Side-chain edits to a nanobody against Propionibacterium freudenreichii primase

The starting design was a 114-residue nanobody modelled against a mostly loop-covered face of the primase from Propionibacterium freudenreichii, possibly a single domain of that protein. All structures and outcomes here come from computation, and no affinity was measured.

Target: MTEPTMYAVARAPRKESKVWVNGSMTWDEIIEVVRHPAGHKECGCWLFGTLMRDPLTGEVYRRKTTILSRSAVLLDADAAWPDLPDKVLALGVRCLVHSTWRSRPEAPRYRIIIPLSRPVTPDEYTIIAGKLIRQLGTEQFDQTCADPIQFSFLPSNNRRWNDYEIYEGADAC

Starting nanobody: QVQLQESGGGLVQAGGSLRLSCAASGSSIKNLQAGWYRQAPGKQREFVAISKNEATLYAGSVKGRFTISRDNAKNTVYLQMNSLEPEDTAVYYCNVFLGKEYYWGQGTQVTVSA

Here is the predicted structure of the unmutated complex.
């Protein structure tokens, strides 16, 4: 009997939050969050990784110097090309792609979550995310997209504008 | 922050060619994503072509016939349309992505007669 893989996930209630909370989730739990987007924007933040606890305050902060590890690659494509979800699925790995609050058919915007086989250091993360960005199309991502400090908002959908898109990829046989 | 104006549309026979221009003002488009979309009557606006830097993507229906290009000195994006078909009849719109926003032109009509 196999235990489910746990992915480190740090959370905060808002983008300007100083204090974060470390935790973990199974892939199925991550999928469940992505399948049920909030009906309002900025409904919380997450980062797939572990942040260091400050020994003086006992609190967990998100800073470049406090990223202990990353558990998944998190990419944000605000100017996505129409084939991006297909390209991500074609990687043949476990992954999620979902549309974001302002996504429209003529102006697609996506977030991509690709879990890693093991936790990686910030330096490893930068290399791995950079390779994925180049493979998917560098033009769709900003210069900071591979930065280990990157987080995203929890999934949300503005139903007045568009239907929510979600694409789920599985490991190839 | 950027204004776009399409031109170069018109009436052309099937098999003919047109070059559309999208002149930008208010901001340089040199390093920006730029694209062409089209809308036929009664249909949704559909993707035609996108470029950023040296990378391009084309809709399957126009690949090999249409070419997106740009002239940075004129701050202009082009769409060269060859081997035109009646199904290419639409209003053609250009856009650019700047500051997390898409900016659109007002469109130029292309009509391809049999």
């Amino acid at each position: 009997m196999t235990e489910p893989t746990m992915y480190a996930v740090a959370r905060a209630p808002r983008k300007e939050s100083k204090v974060w909370v470390n935790g973990s989730m199974t892939w199925d739990e991550i999928i469940e969050v992505v399948r049920h987007p909030a009906g309002h924007k900025e409904c919380g933040c997450w980062l797939f990784g572990t942040l260091m606890r400050d020994p003086l305050t006992g609190e967990v902060y998100r800073r470049k110097t406090t990223i202990l590890s990353r558990s998944a690659v998190l990419l944000d494509a605000d100017a996505a090309w129409p084939d991006l979800p297909d390209k991500v699925l074609a990687l043949g790995v476990r992954c999620l792609v979902h549309s974001t609050w302002r996504s429209r058919p003529e102006a697609p915007r996506y977030r991509i979550i690709i879990p890693l086989s093991r936790p990686v250091t910030p330096d490893e993360y930068t290399i791995i995310a950079g390779k994925l960005i180049r493979q998917l199309g560098t033009e769709q991502f900003d210069q900071t997209c591979a930065d280990p400090i990157q987080f995203s908002f929890l999934p949300s959908n503005n139903r007045r504008w568009n239907d929510y898109e979600i694409y789920e990829g599985a490991d190839a046989c | 922050q950027v204004q776009l104006q399409e031109s170069g549309g018109g009436l052309v026979q099937a098999g003919g060619s047109l070059r559309l221009s999208c002149a930008a003002s208010g901001s340089s488009i040199k390093n920006l994503q730029a694209g062409w979309y089209r809308q036929a009557p009664g249909k949704q606006r559909e993707f035609v072509a996108i470029s950023k830097n040296e990378a391009t993507l084309y809709a399957g229906s126009v690949k090999g016939r249409f070419t997106i290009s740009r002239d940075n000195a004129k701050n202009t994006v082009y769409l060269q349309m060859n081997s035109l078909e009646p199904e290419d009849t639409a209003v053609y719109y250009c856009n650019v992505f700047l500051g997390k926003e898409y900016y659109w032109g007002q469109g130029t009509q292309v009509t391809v007669s049999a």

Numbering runs sequentially along each chain rather than by an antibody scheme. The nanobody's CDR1 and CDR2 gathered around target Trp81 and its neighbours, with CDR2 also reaching Glu139 in a target helix. CDR3 lay near target Asp78, Ala79 and Ala107, while framework residues met target Pro82 and Glu106. Each variant was made from the best design so far, called the baseline, and compared with it.

The first variant was S51T in CDR2, where the serine only grazed target Trp81. Predicted affinity was essentially unchanged, and the edit was not kept. Threonine made the same marginal contact, so its extra methyl group apparently had little to engage.

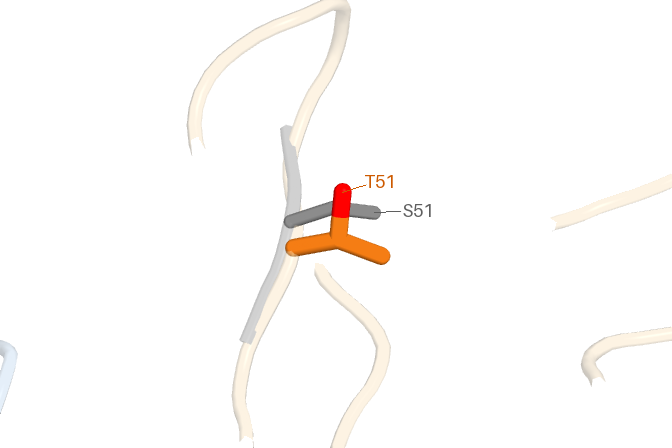
S51T, with no target residue near enough to draw; close-ups show the old side chain in gray, the new one in orange and target residues in blue. In every panel, a dashed line is a polar contact in that particular model; the text counts only contacts that most of the models share.

K52H replaced a CDR2 lysine that lay against target Glu139 and hydrogen-bonded to its backbone. This variant was predicted to bind much more weakly and could not be placed reliably on the target. Histidine is shorter and usually neutral, so it probably lacked the reach and charge that suit a neighbouring glutamate.

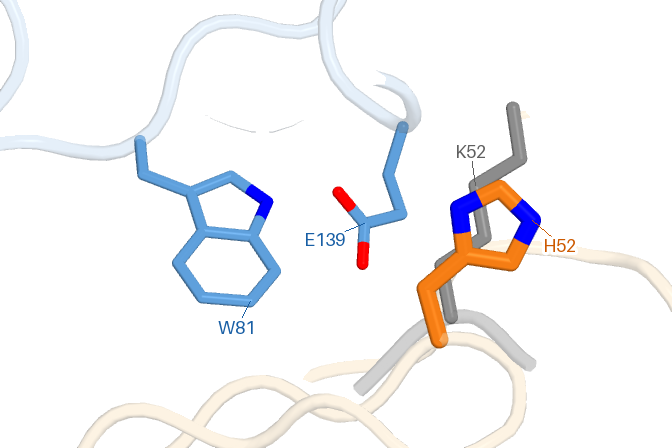
K52H beside target Trp81 and Glu139.

L57Y changed a CDR2 leucine resting against target Trp81 and Asp83. The result was a large predicted loss, with no dependable model of the complex. A long, flat aromatic side chain may not have fitted the space that the branched leucine occupied.

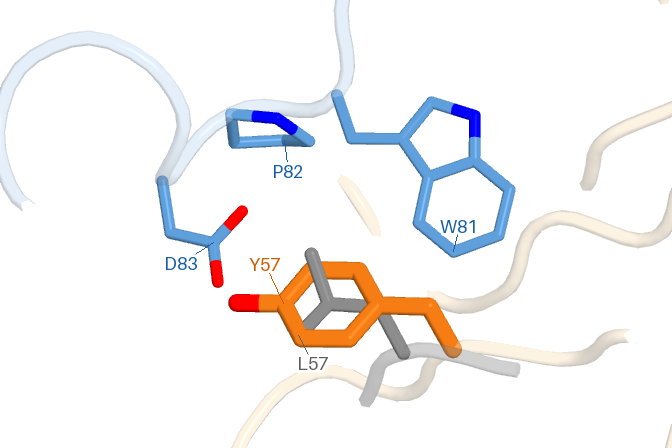
L57Y with target Trp81, Pro82 and Asp83.

Nearby in CDR2, A55Y altered an alanine that touched target Trp81 and Glu139. It was expected to hurt badly, and the binding geometry became uncertain. With even a methyl group already touching the target, crowding was a plausible cause.

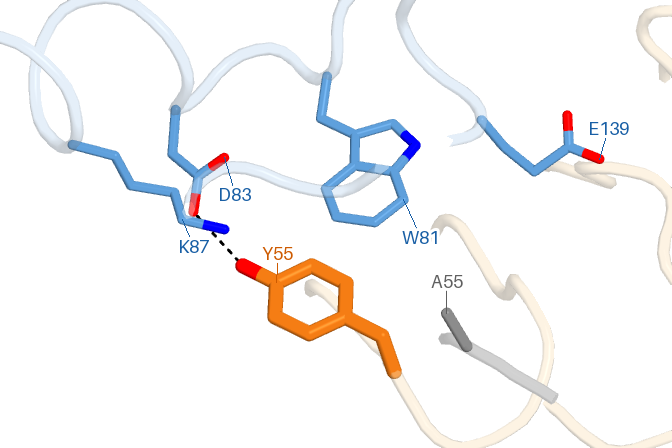
A55Y among target Trp81, Asp83, Lys87 and Glu139.

L57P returned to the leucine beside target Trp81 and Asp83. Predicted affinity was far lower, and no trustworthy arrangement emerged. Proline offers less reach, restricts the backbone and removes an amide hydrogen, any of which could have disturbed this edge of CDR2.

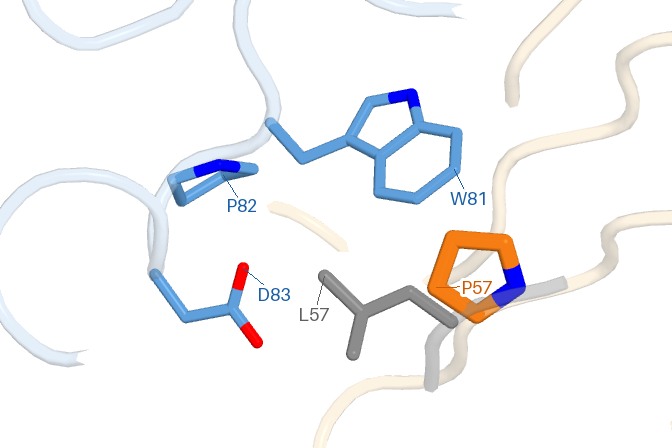
L57P next to target Trp81, Pro82 and Asp83.

L57E swapped the same leucine, with its contacts to target Trp81 and Asp83, for glutamate. This was predicted to weaken binding greatly, leaving the placement in doubt. It likely traded a useful hydrophobic contact for a negative charge close to the target's aspartate.

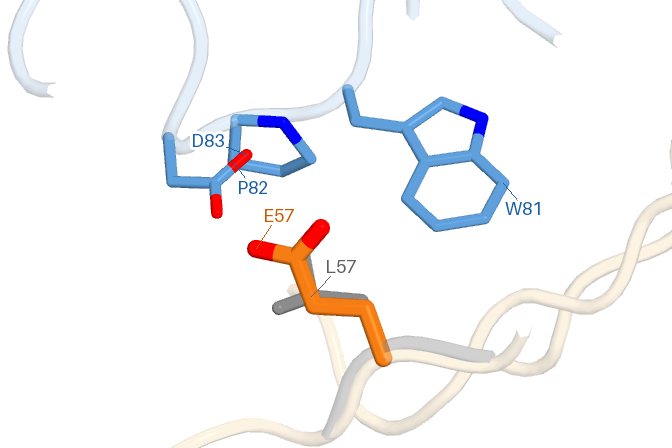
L57E laid onto the earlier design's pose, with target Trp81, Pro82 and Asp83.

A55L put leucine in place of the alanine that met target Trp81 and Glu139. A large predicted loss followed, again without a reliable complex. Since both an aliphatic and an aromatic replacement fared poorly, size seemed the likeliest problem.

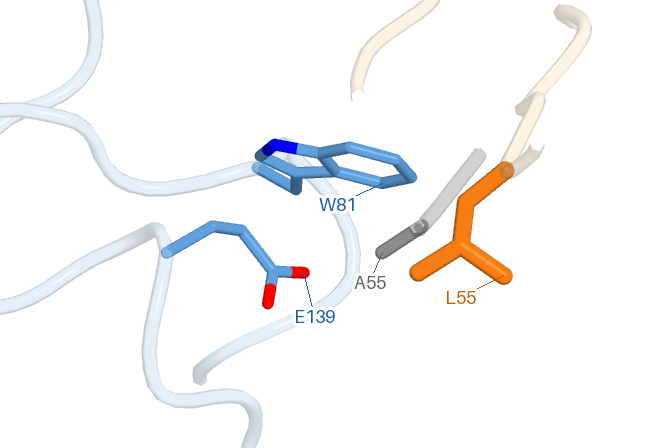
A55L near target Trp81 and Glu139.

In CDR1, Q33R replaced a glutamine that hydrogen-bonded to target Trp81. The variant was predicted to bind more tightly and became the baseline. Arg33 formed a salt bridge with target Glu139 and a hydrogen bond to the backbone of target Ala79. Its long, positively charged side chain could serve an acid and a backbone carbonyl at once, which probably explained the gain.

Contacts shifted elsewhere too. Nanobody Gln44 gained a hydrogen bond to the backbone of target Trp161, and nanobody Leu57 reached target Pro82. Meanwhile, the nanobody's Tyr37 and Lys52 lost their hydrogen bonds to the backbones of target Glu106 and Glu139, respectively, and its Ala55 moved off target Trp81. The benefit was therefore the net result of several adjustments.

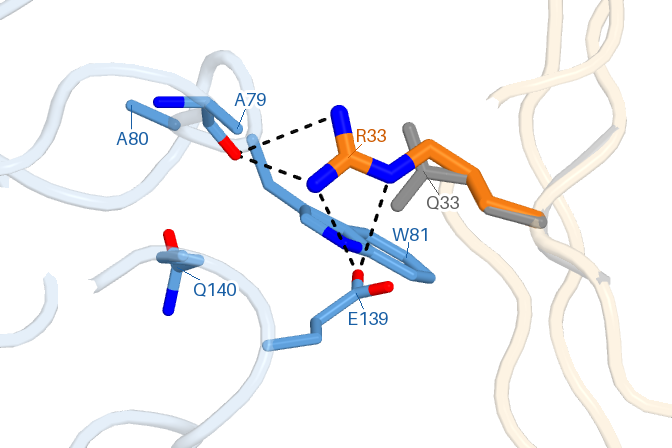
Q33R with the old binder laid onto the new pose, showing target Ala79, Ala80, Trp81, Glu139 and Gln140.

R33H then exchanged that arginine, linked to target Ala79 and Glu139, for histidine. Predicted affinity was much lower, and the nanobody had no well-defined position. A short, largely uncharged ring presumably could not span the two partners.

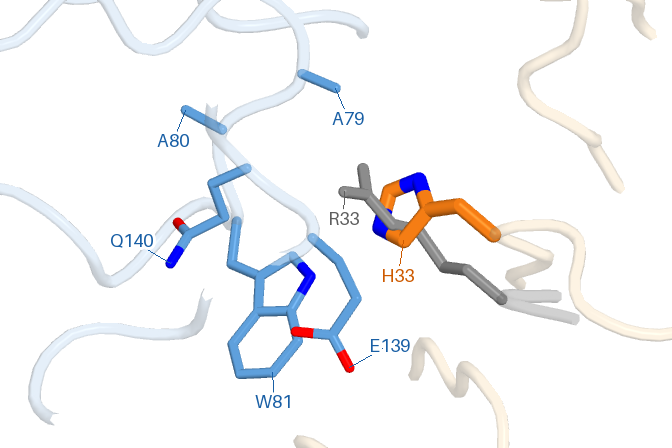
R33H with target Ala79, Ala80, Trp81, Glu139 and Gln140.

F97N changed a CDR3 phenylalanine lying against target Ala79. It was expected to hurt substantially, and the modelled complex was unreliable. The smaller, polar asparagine probably left nonpolar surface uncovered, although the ring may also have supported CDR3 itself.

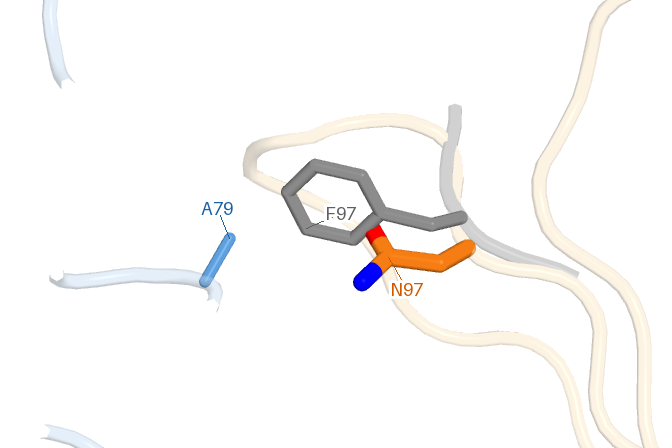
F97N beside target Ala79.

Y102W enlarged a CDR3 tyrosine that sat against target Ala107. The edit was predicted to weaken binding sharply. The tryptophan only brushed that alanine, while nanobody Arg33 gained a hydrogen bond to the backbone of target Ala80 and nanobody Lys100 gained a salt bridge with target Asp142. A poorer ring fit may have contributed, but these contacts did not explain so large a drop.

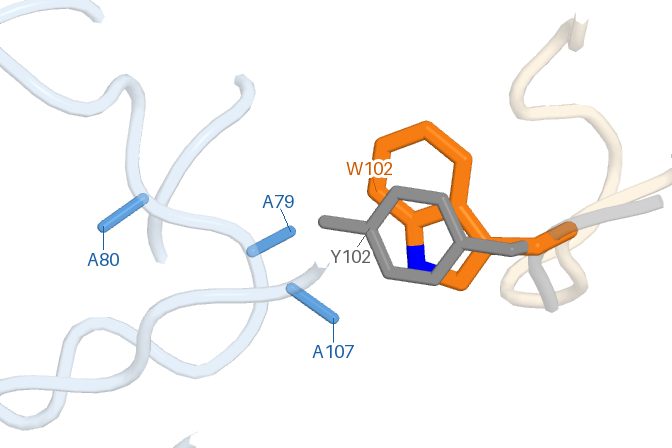
Y102W with target Ala79, Ala80 and Ala107.

L57V shortened the leucine, which now touched target Trp81, Pro82 and Asp83. Predicted affinity was lower. Valine kept the tryptophan and aspartate contacts but missed the proline. This was milder than the earlier replacements here, suggesting that a branched hydrocarbon suited the site and that leucine's extra length mattered.

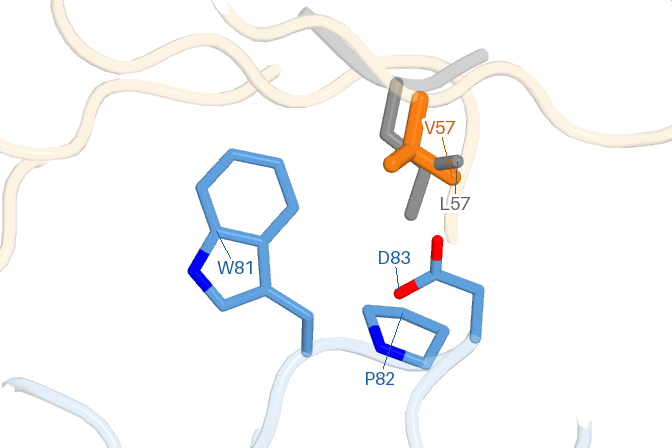
L57V alongside target Trp81, Pro82 and Asp83.

K100R changed a CDR3 lysine that had formed a salt bridge with target Asp78 in the starting design but, in the baseline, merely skimmed target Phe141 and Asp142. The edit was predicted to strengthen binding and was carried forward with Q33R. Arg100 restored the salt bridge to target Asp78 and hydrogen-bonded to the backbone of target Glu139, and nanobody Phe97 also came against that glutamate. The charge was unchanged, so the advantage likely came from the broad guanidinium group, which can donate hydrogen bonds in several directions.

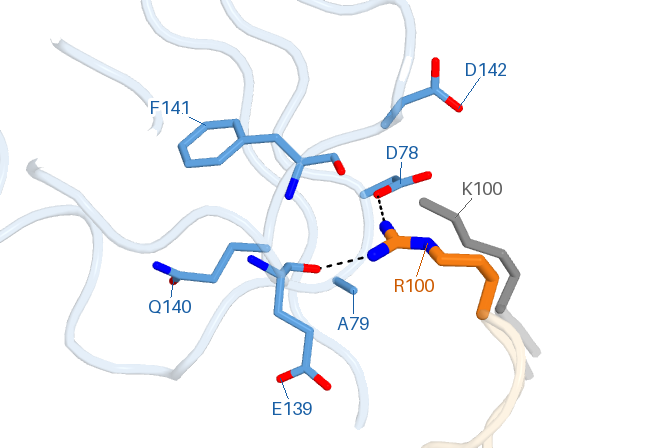
K100R among target Asp78, Ala79, Glu139, Gln140, Phe141 and Asp142.

R100Y substituted tyrosine for the arginine joining target Asp78 and the Glu139 backbone. The variant was predicted to bind far more weakly. Tyrosine made only glancing contact with target Asp78, Phe141 and Asp142, and nanobody Phe97 lost its contact with target Glu139. A neutral ring seemed a poor match for this acidic patch.

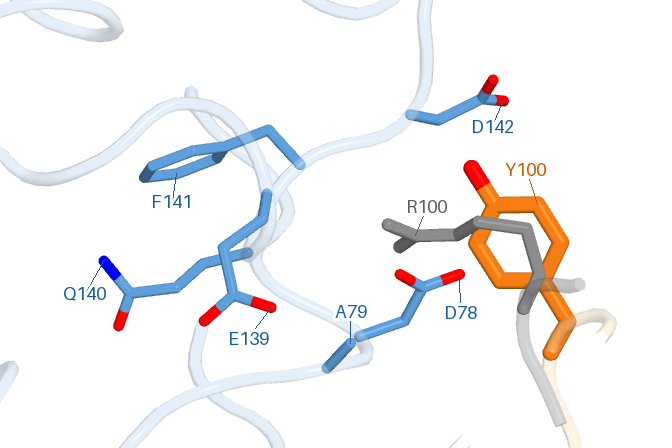
R100Y among target Asp78, Ala79, Glu139, Gln140, Phe141 and Asp142.

L57N placed an amide where leucine covered target Trp81, Pro82 and Asp83. It brought a large predicted loss and no credible docking arrangement. Asparagine is close to leucine in shape and carries no charge, which pointed to lost hydrophobicity as the cause.

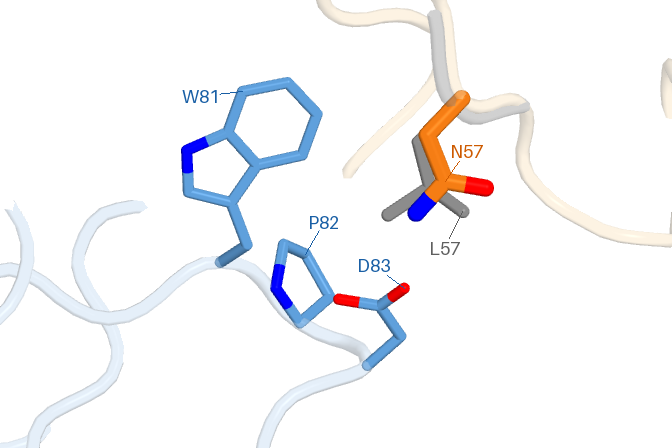
L57N laid onto the earlier design's pose, with target Trp81, Pro82 and Asp83.

L57D replaced the leucine over those same three target residues with aspartate. This too was expected to hurt greatly, and its placement was uncertain. Repulsion from target Asp83 may have contributed, but the asparagine result suggested that polarity alone was enough.

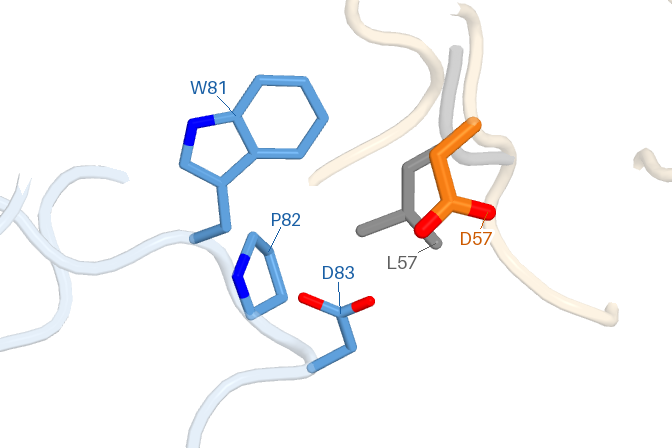
L57D laid onto the earlier design's pose, with target Trp81, Pro82 and Asp83.

R33Y changed the CDR1 arginine, which by now lay along target Trp81 as well as bonding to target Glu139 and the Ala79 backbone. Predicted affinity was far lower, with no reliable model to inspect. Tyrosine could not supply the salt bridge, but neither could the original glutamine. With histidine also faring badly, the site seemed to disfavor rigid rings as well as reward positive charge.

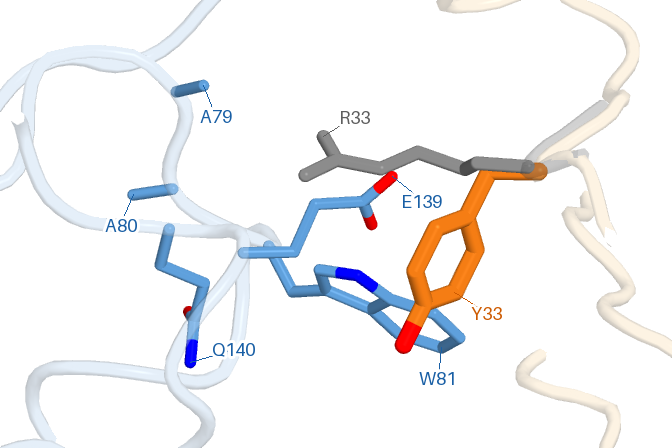
R33Y laid onto the earlier design's pose, with target Ala79, Ala80, Trp81, Glu139 and Gln140.

R100N shortened the arginine that engaged target Asp78 and the Glu139 backbone. It was predicted to weaken binding severely. Asn100 instead hydrogen-bonded to target Arg109 through both backbone and side chain, and nanobody Phe97 again lost target Glu139. Those neutral bonds apparently could not replace a charged link across the acidic patch.

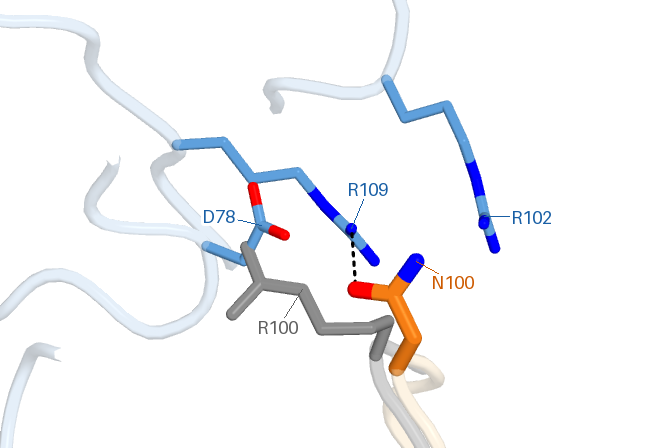
R100N with the old binder laid onto the new pose, showing target Asp78, Arg102 and Arg109.

The best design overall was Q33R/K100R. It was predicted to bind much more tightly than the starting nanobody, and its interface was modelled with confidence.

Final nanobody: QVQLQESGGGLVQAGGSLRLSCAASGSSIKNLRAGWYRQAPGKQREFVAISKNEATLYAGSVKGRFTISRDNAKNTVYLQMNSLEPEDTAVYYCNVFLGREYYWGQGTQVTVSA

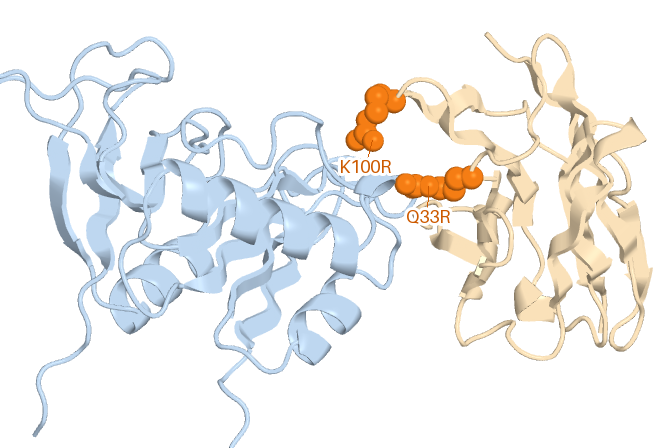
The whole final complex, with the target in pale blue, the nanobody in pale orange and the Q33R/K100R side chains as orange spheres.

The predictions favored long, positively charged side chains facing target Asp78 and Glu139, arranged beside a close hydrophobic fit over target Trp81 and Pro82. On the nanobody, that meant arginine at 33 and 100, each combining a salt bridge with a bond to the target backbone, and lysine at 52, which also formed a salt bridge with target Glu139 in the final model. Nanobody Leu57 covered the hydrophobic patch, Phe97 met target Ala79 and Glu139, and Tyr102 fitted against target Ala107. Further contacts came from nanobody Phe47 and Ile50 around target Pro82, Tyr37, Arg45 and Trp104 at target Glu106, and Gln44 at target Pro105 and Trp161, although these positions were never varied.

The predictions argued against rings at nanobody positions 33, 52 and 100, a short amide at 97 or 100, extra bulk at 55 and tryptophan at 102. At position 57 they favored leucine over every polar, acidic, cyclic or shorter alternative tried.